Q: The target is bacterial 50S ribosomal protein L7/L12, with this sequence: MLAICIDTIGDKSMTYKLLRNYSSLSLSLIQSRIKNHDTVMEVDILDLDELKKVRALIHDLSSIGTMVTMNDSTGVITLEILNNIITTYEEIAAEREELDALMFDEEE

The starting nanobody, numbered sequentially along its chain, is: QLQLVESGGGLVQAGGSMRLSCAASGSIRFYNMGWHRQAPGKQRELVAAILTSGPLYDDSVKGRFTISRDNTKNTVYLQMNSLKVEDTAVYYCARSNDPGEPETYWGQGTQVTVSS

In silico complex, binder last:
């Protein structure tokens, strides 16, 4: 599980709106978790679509001045690490698609 | 390098309307875009943004301002209605960079002056 915490708050109102758009948490629960430096969001680190959503969320938060910290069971996950994981999954998917195309071409 | 050029600013009476434009020298299609403003003696503040999740507005302008974009023209707009003297500021267009990059591309700014 990838856990996301708010490190620095930019625009408060916009930050809460963004977090509610990406999660099902109530506003009061989000406010409480930010205040206590608790996890505001958890996603499956094995789920490429969820990782892409988290990357989009971090980008939107950064655009309004809000910075996050990410952790999993091994420790801190940097944005560079997240990008590398996503790129690796995308490369694997692209290689599989290429191999599938080559297998179909072998049928004459 | 990406260039952002704001236009449409000027003098307007309170209650009036004005539309700002921001022309980009390159594609804006997949980037978060925003409008900020800086009043004399105040810090620059975010007014409106078009984010991955859609448009967001500062509470002081919600219902009066509308941000929009035309990706085919690489242009972002800020429609400002029901203008107040408190809206007087230099307005800056901004494009966010890729995730994890702290730098933002800024325009030169356009002055908006609302007279009572």
């Amino acid at each position: 599980m990838l856990a996301i915490c708010i490190d620095t708050i930019g625009d408060k109102s916009m930050t809460y709106k963004l977090l509610r758009n990406y999660s099902s948490l109530s506003l009061s629960l989000i406010q409480s978790r930010i205040k206590n430096h608790d996890t505001v969001m958890e996603v499956d680190i094995l789920d490429l679509d969820e990782l892409k959503k988290v990357r989009a969320l971090i980008h939107d938060l950064s655009s309004i001045g809000t910075m996050v910290t990410m952790n999993d069971s091994t420790g801190v996950i940097t944005l560079e690490i997240l990008n590398n994981i996503i790129t690796t999954y995308e490369e694997i998917a692209a290689e599989r698609e290429e191999l599938d195309a080559l297998m179909f071409d072998e049928e004459e | 390098q990406l260039q952002l050029v704001e236009s449409g600013g000027g003098l307007v009476q309170a209650g009036g309307s004005m539309r700002l434009s921001c022309a980009a020298s390159g594609s804006i299609r997949f980037y978060n875009m925003g409008w900020h403003r800086q009043a004399p003696g105040k810090q620059r503040e975010l007014v409106a943004a078009i984010l991955t999740s859609g448009p967001l507005y500062d509470d002081s302008v919600k219902g009066r301002f509308t941000i929009s974009r035309d990706n085919t023209k690489n242009t972002v707009y800020l429609q400002m209605n029901s203008l107040k003297v408190e809206d007087t500021a230099v307005y800056y267009c901004a494009r966010s960079n890729d995730p994890g990059e702290p730098e933002t591309y800024w325009g030169q700014g356009t002055q908006v002056t609302v007279s009572s």

A: All structures and binding effects here are computed predictions, not experimental measurements.

Q: The first variant is D58E in the binder's CDR2, where D58 sits near the like-charged target D11. What happens?

A: Predicted binding is essentially unchanged, so the starting design remains the current lead. E58 only grazes target M14, and probably adds little while keeping the negative charge.

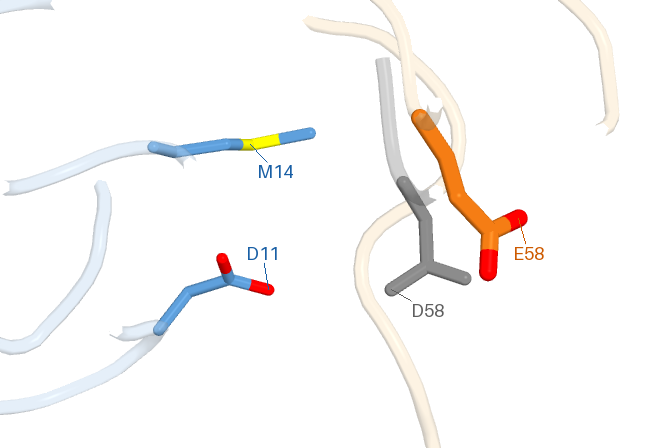
D58E beside target D11 and M14, with the old side chain gray, the new one orange and target residues blue. Dashes in these pictures mark polar contacts in a single prediction; some don't hold up in repeat predictions, and the text doesn't count them.

Q: T52 in CDR2 rests against target A56 and hydrogen-bonds to target D60 through both side chain and backbone. What does T52Y do?

A: Predicted affinity falls. No reliable pose emerges, but a bulky tyrosine probably cannot put its hydroxyl where threonine's meets the aspartate.

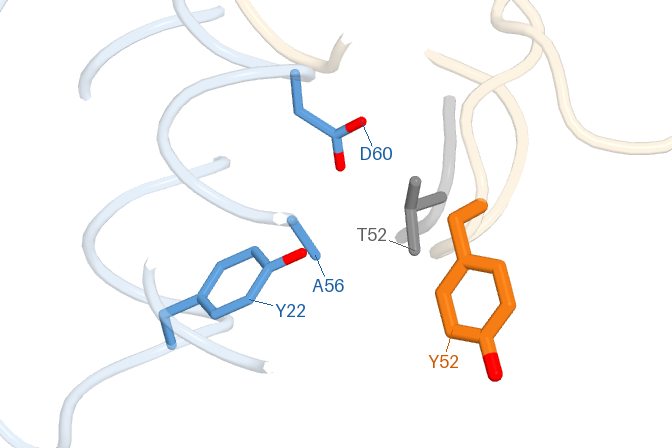
T52Y laid onto the earlier design's pose, with target Y22, A56 and D60.

Q: Its neighbour L51 lies against target L18 and D60. How does L51K fare?

A: The modelled interaction gets weaker, and the binder's placement is uncertain. Lysine could in principle pair with target D60, but burying a charge beside target L18 may cost more than that returns.

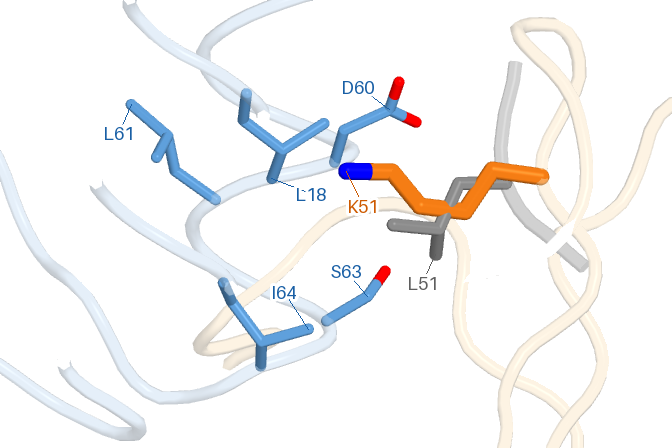
L51K laid onto the earlier design's pose, with target L18, D60, L61, S63 and I64.

Q: N32 in CDR1 hydrogen-bonds to target H59, D60 and S63, and also leans on that serine. What about N32D?

A: It is predicted to be harmful, with no dependable pose. Aspartate lacks the amide's hydrogen-bond donor, and its charge likely repels target D60.

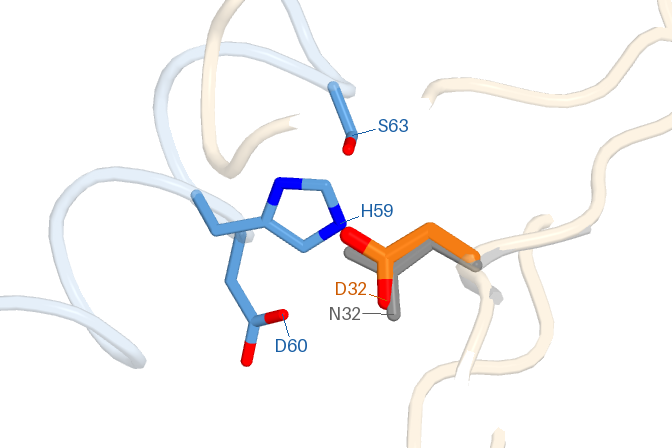
N32D laid onto the earlier design's pose, with target H59, D60 and S63.

Q: S53 in CDR2 meets the target only through a backbone hydrogen bond to D60. What follows from S53M?

A: Predicted affinity rises, and this variant becomes the current lead. M53 keeps the backbone bond and reaches L18 and N21 on a target helix. Its long, flexible, nonpolar side chain seems to cover surface that serine is too short to reach.

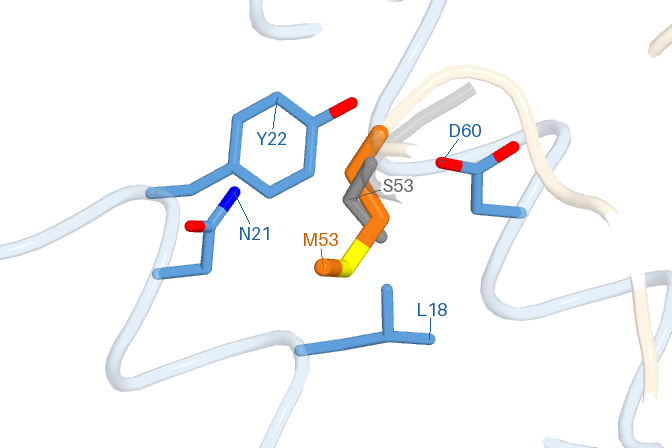
S53M with target L18, N21, Y22 and D60.

Q: With M53 touching target L18 and N21, what does M53L do?

A: Predicted binding is reduced. Leucine retains the backbone bond to target D60 but settles against target A56 and L57 instead. This suggests that reach and shape matter here as well as hydrophobicity.

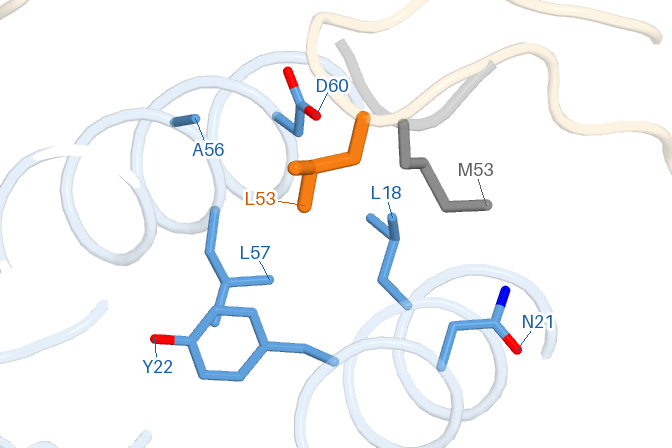
M53L with target L18, N21, Y22, A56, L57 and D60.

Q: In the current lead, binder N32 hydrogen-bonds to target D60 and S63. How does N32D fare in this background?

A: Predicted affinity falls sharply, and the pose is unresolved. The methionine apparently cannot offset an acid placed near target D60.

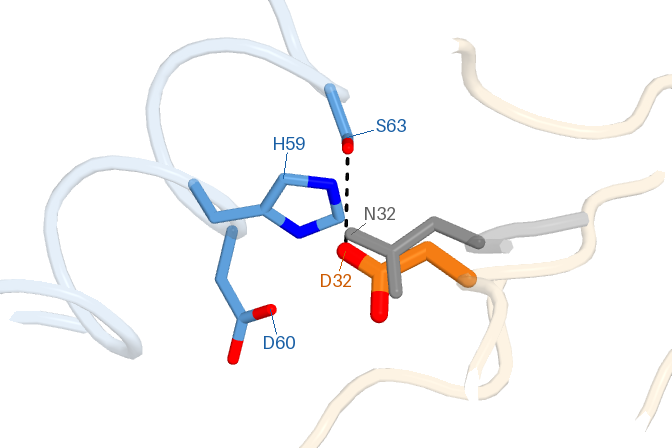
N32D with target H59, D60 and S63.

Q: What if M53N puts an amide where the binder's methionine meets target L18 and N21?

A: The modelled interaction gets weaker. N53 only brushes target N21 and loses the backbone bond to target D60, while binder Y57 loses its backbone bond to target K17. A short polar side chain probably holds the loop less snugly.

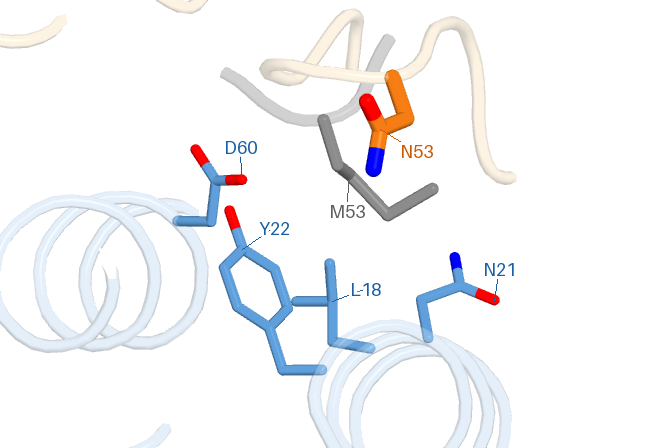
M53N with target L18, N21, Y22 and D60.

Q: And M53R, which offers those same target residues a long, charged side chain?

A: That is predicted to be very harmful. No trustworthy pose is available, but length alone seems insufficient, perhaps because the charge is poorly accommodated near target L18.

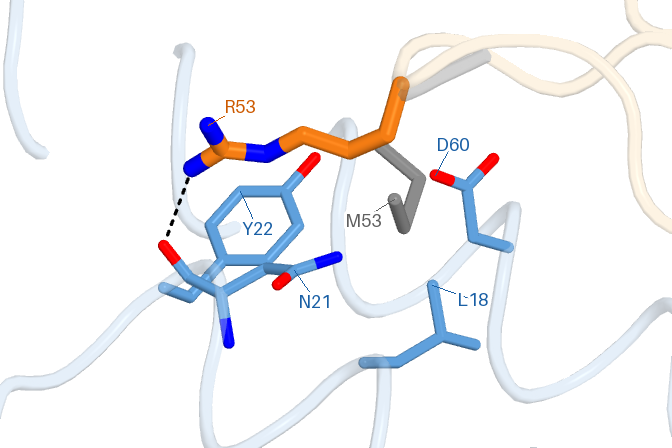
M53R with target L18, N21, Y22 and D60.

Q: N32R brings a positive charge to the CDR1 position that bonds with target D60 and S63. What is the result?

A: Predicted binding is greatly reduced, with no clear placement for the binder. Although its charge complements the aspartate, arginine is probably too large for the space.

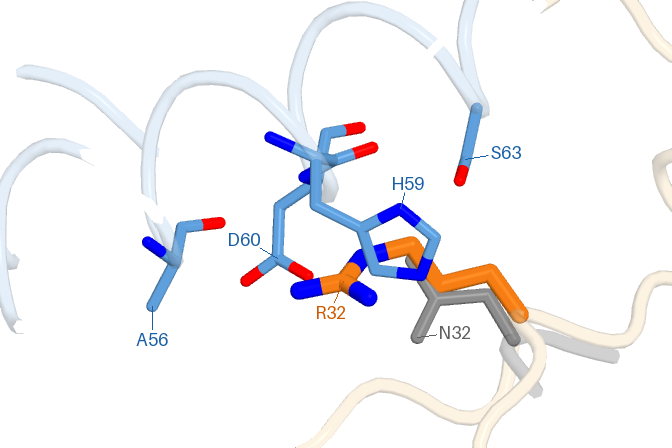
N32R laid onto the earlier design's pose, with target A56, H59, D60 and S63.

Q: How about N32V, which swaps that same hydrogen-bonding amide for a small nonpolar group?

A: Predicted affinity falls. V32 makes only glancing contact with target M14, D60 and S63, and the binder shifts. Its M53 leaves target N21 and picks up target A56 and L57, while its L46 and L56 lose target I64 and M14, respectively. The asparagine's hydrogen bonds may therefore help position the whole interface.

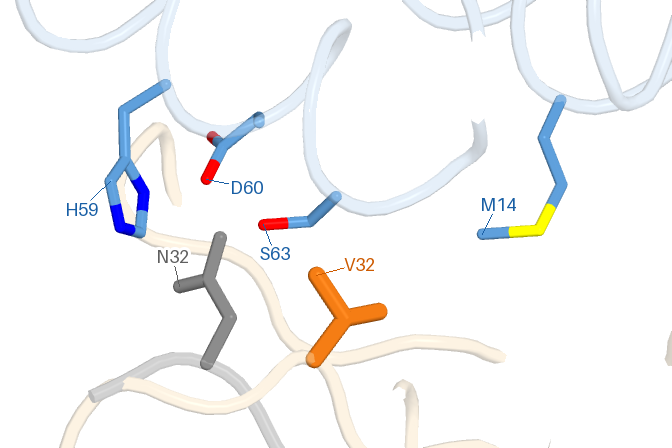
N32V with target M14, H59, D60 and S63.

Q: In CDR3 of the current lead, N97 just skims target H59. What does N97P do?

A: The modelled interaction gets stronger, making this the current lead. P97 rests on target S63 and hydrogen-bonds to it through the backbone. Binder S96 now meets that serine too, and binder P99 gains target S62 and L79. Proline restricts the backbone, plausibly favoring a loop shape that fits this helical surface.

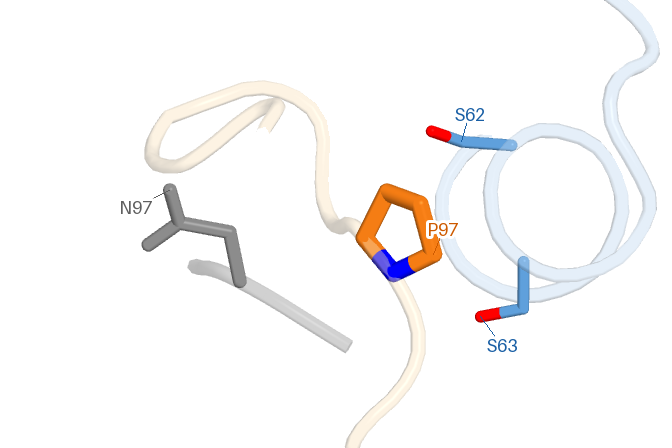
N97P with target S62 and S63.

Q: Binder M53 now contacts target L18, N21 and Y22, alongside its backbone bond to D60. What happens with M53V?

A: Predicted affinity falls steeply, leaving no reliable pose. Valine is short and branches near the backbone, so it probably cannot span that patch.

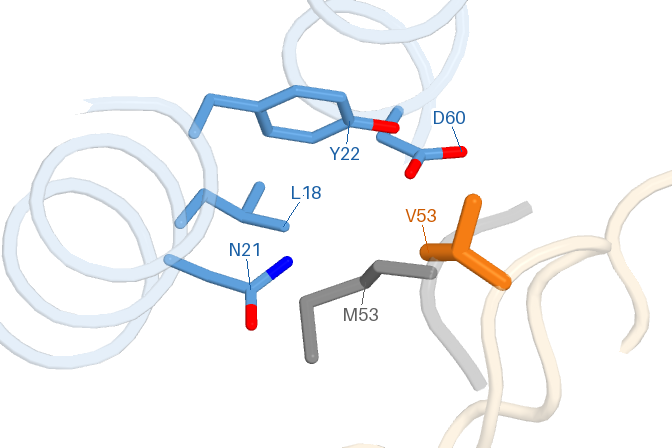
M53V laid onto the earlier design's pose, with target L18, N21, Y22 and D60.

Q: Binder N32 lies against target H59 and S63 and bonds to target D60 and S63. What about N32L?

A: The modelled interaction gets much weaker, and the pose is in doubt. Leucine roughly matches asparagine's shape but has no hydrogen-bonding group, which points to the amide as the important feature.

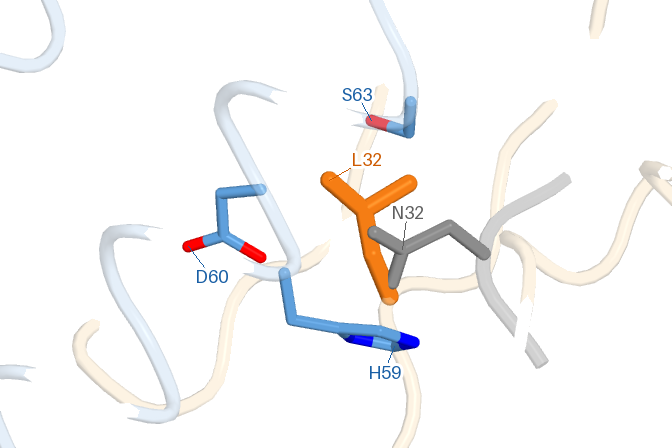
N32L with target H59, D60 and S63.

Q: S96 in CDR3 touches target S63. How does S96L compare?

A: Predicted binding is improved, and the change joins the current lead. L96 touches the same serine, while binder P97 gains a backbone-to-backbone hydrogen bond with it. Binder N32 adds a bond to target H59, and binder D58 is no longer close to target D11. The larger side chain may act indirectly by adjusting how the loops sit.

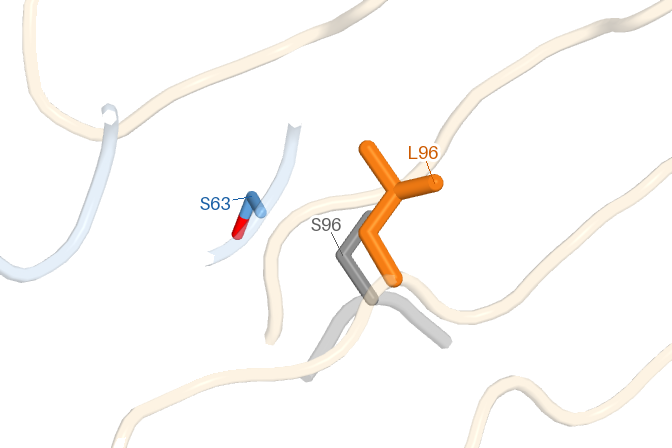
S96L with target S63.

Q: In CDR2, L51 still rests on target L18 and D60. What does L51I do?

A: It is predicted to be harmful. I51 touches the same residues, and binder M53 even regains a contact with target L18 that the current lead lacks. The contacts do not explain this result.

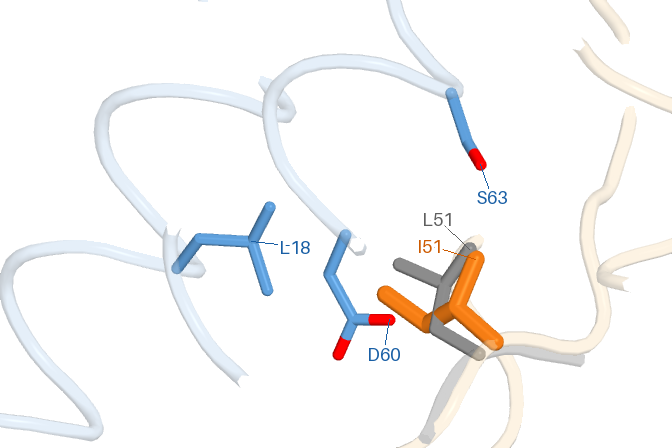
L51I with target L18, D60 and S63.

Q: And L51F, with an aromatic ring where the binder's leucine meets target L18 and D60?

A: Predicted affinity rises, and this variant takes over as the current lead. F51 keeps both contacts and extends to target S63 and I64, while binder M53 recovers target L18 and N21. Binder N32 loses its bond to target H59, and binder L56 loses target M14, but the ring's broader coverage likely outweighs those losses.

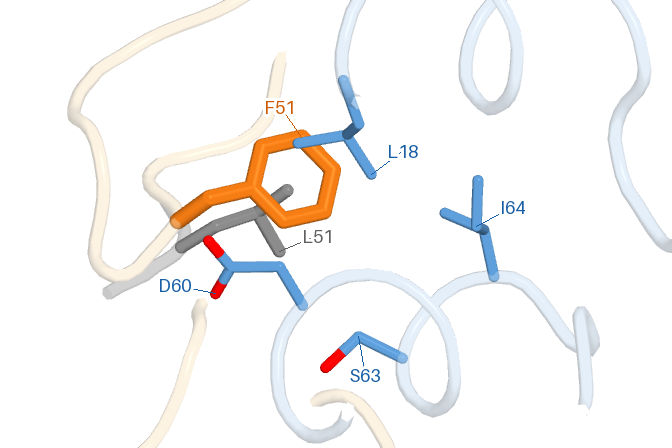
L51F with target L18, D60, S63 and I64.

Q: Which variant ranks highest overall?

A: The one combining L51F, S53M, S96L and N97P: QLQLVESGGGLVQAGGSMRLSCAASGSIRFYNMGWHRQAPGKQRELVAAIFTMGPLYDDSVKGRFTISRDNTKNTVYLQMNSLKVEDTAVYYCARLPDPGEPETYWGQGTQVTVSS

Its predicted binding is greatly improved over the start, and its interface is modelled with confidence.

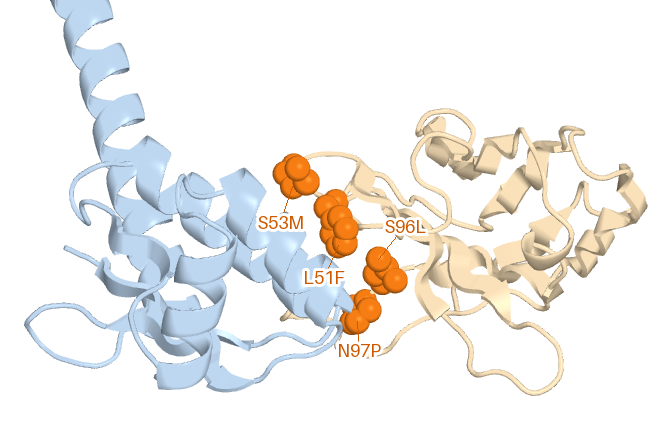
The whole final complex, with the target pale blue, the binder pale orange and side chains that differ from the start as orange spheres.

Q: What does this target want from a binder?

A: The predictions favor hydrogen bonds to target D60 and S63, surrounded by close nonpolar packing. The binder supplies those bonds partly through compact, neutral side chains, asparagine at 32 and threonine at 52. For packing, they favor phenylalanine at 51, spanning target L18 to I64, and methionine at 53, reaching target L18, N21 and Y22.

In CDR3, they favor leucine at 96 and proline at 97 against target S63, with binder P99 on target H59, S62 and L79. Target K17 takes a backbone bond from binder Y57 and a salt bridge from binder D59, though no variant changes those positions or P99.

The predictions argue against charged or nonpolar replacements at binder position 32, tyrosine at 52, lysine or isoleucine at 51, and shorter, branched or charged side chains at 53. Adding positive charge near target D60 lowers predicted affinity at each position tried, so fit and neutral hydrogen bonding appear to matter more there than opposite charge.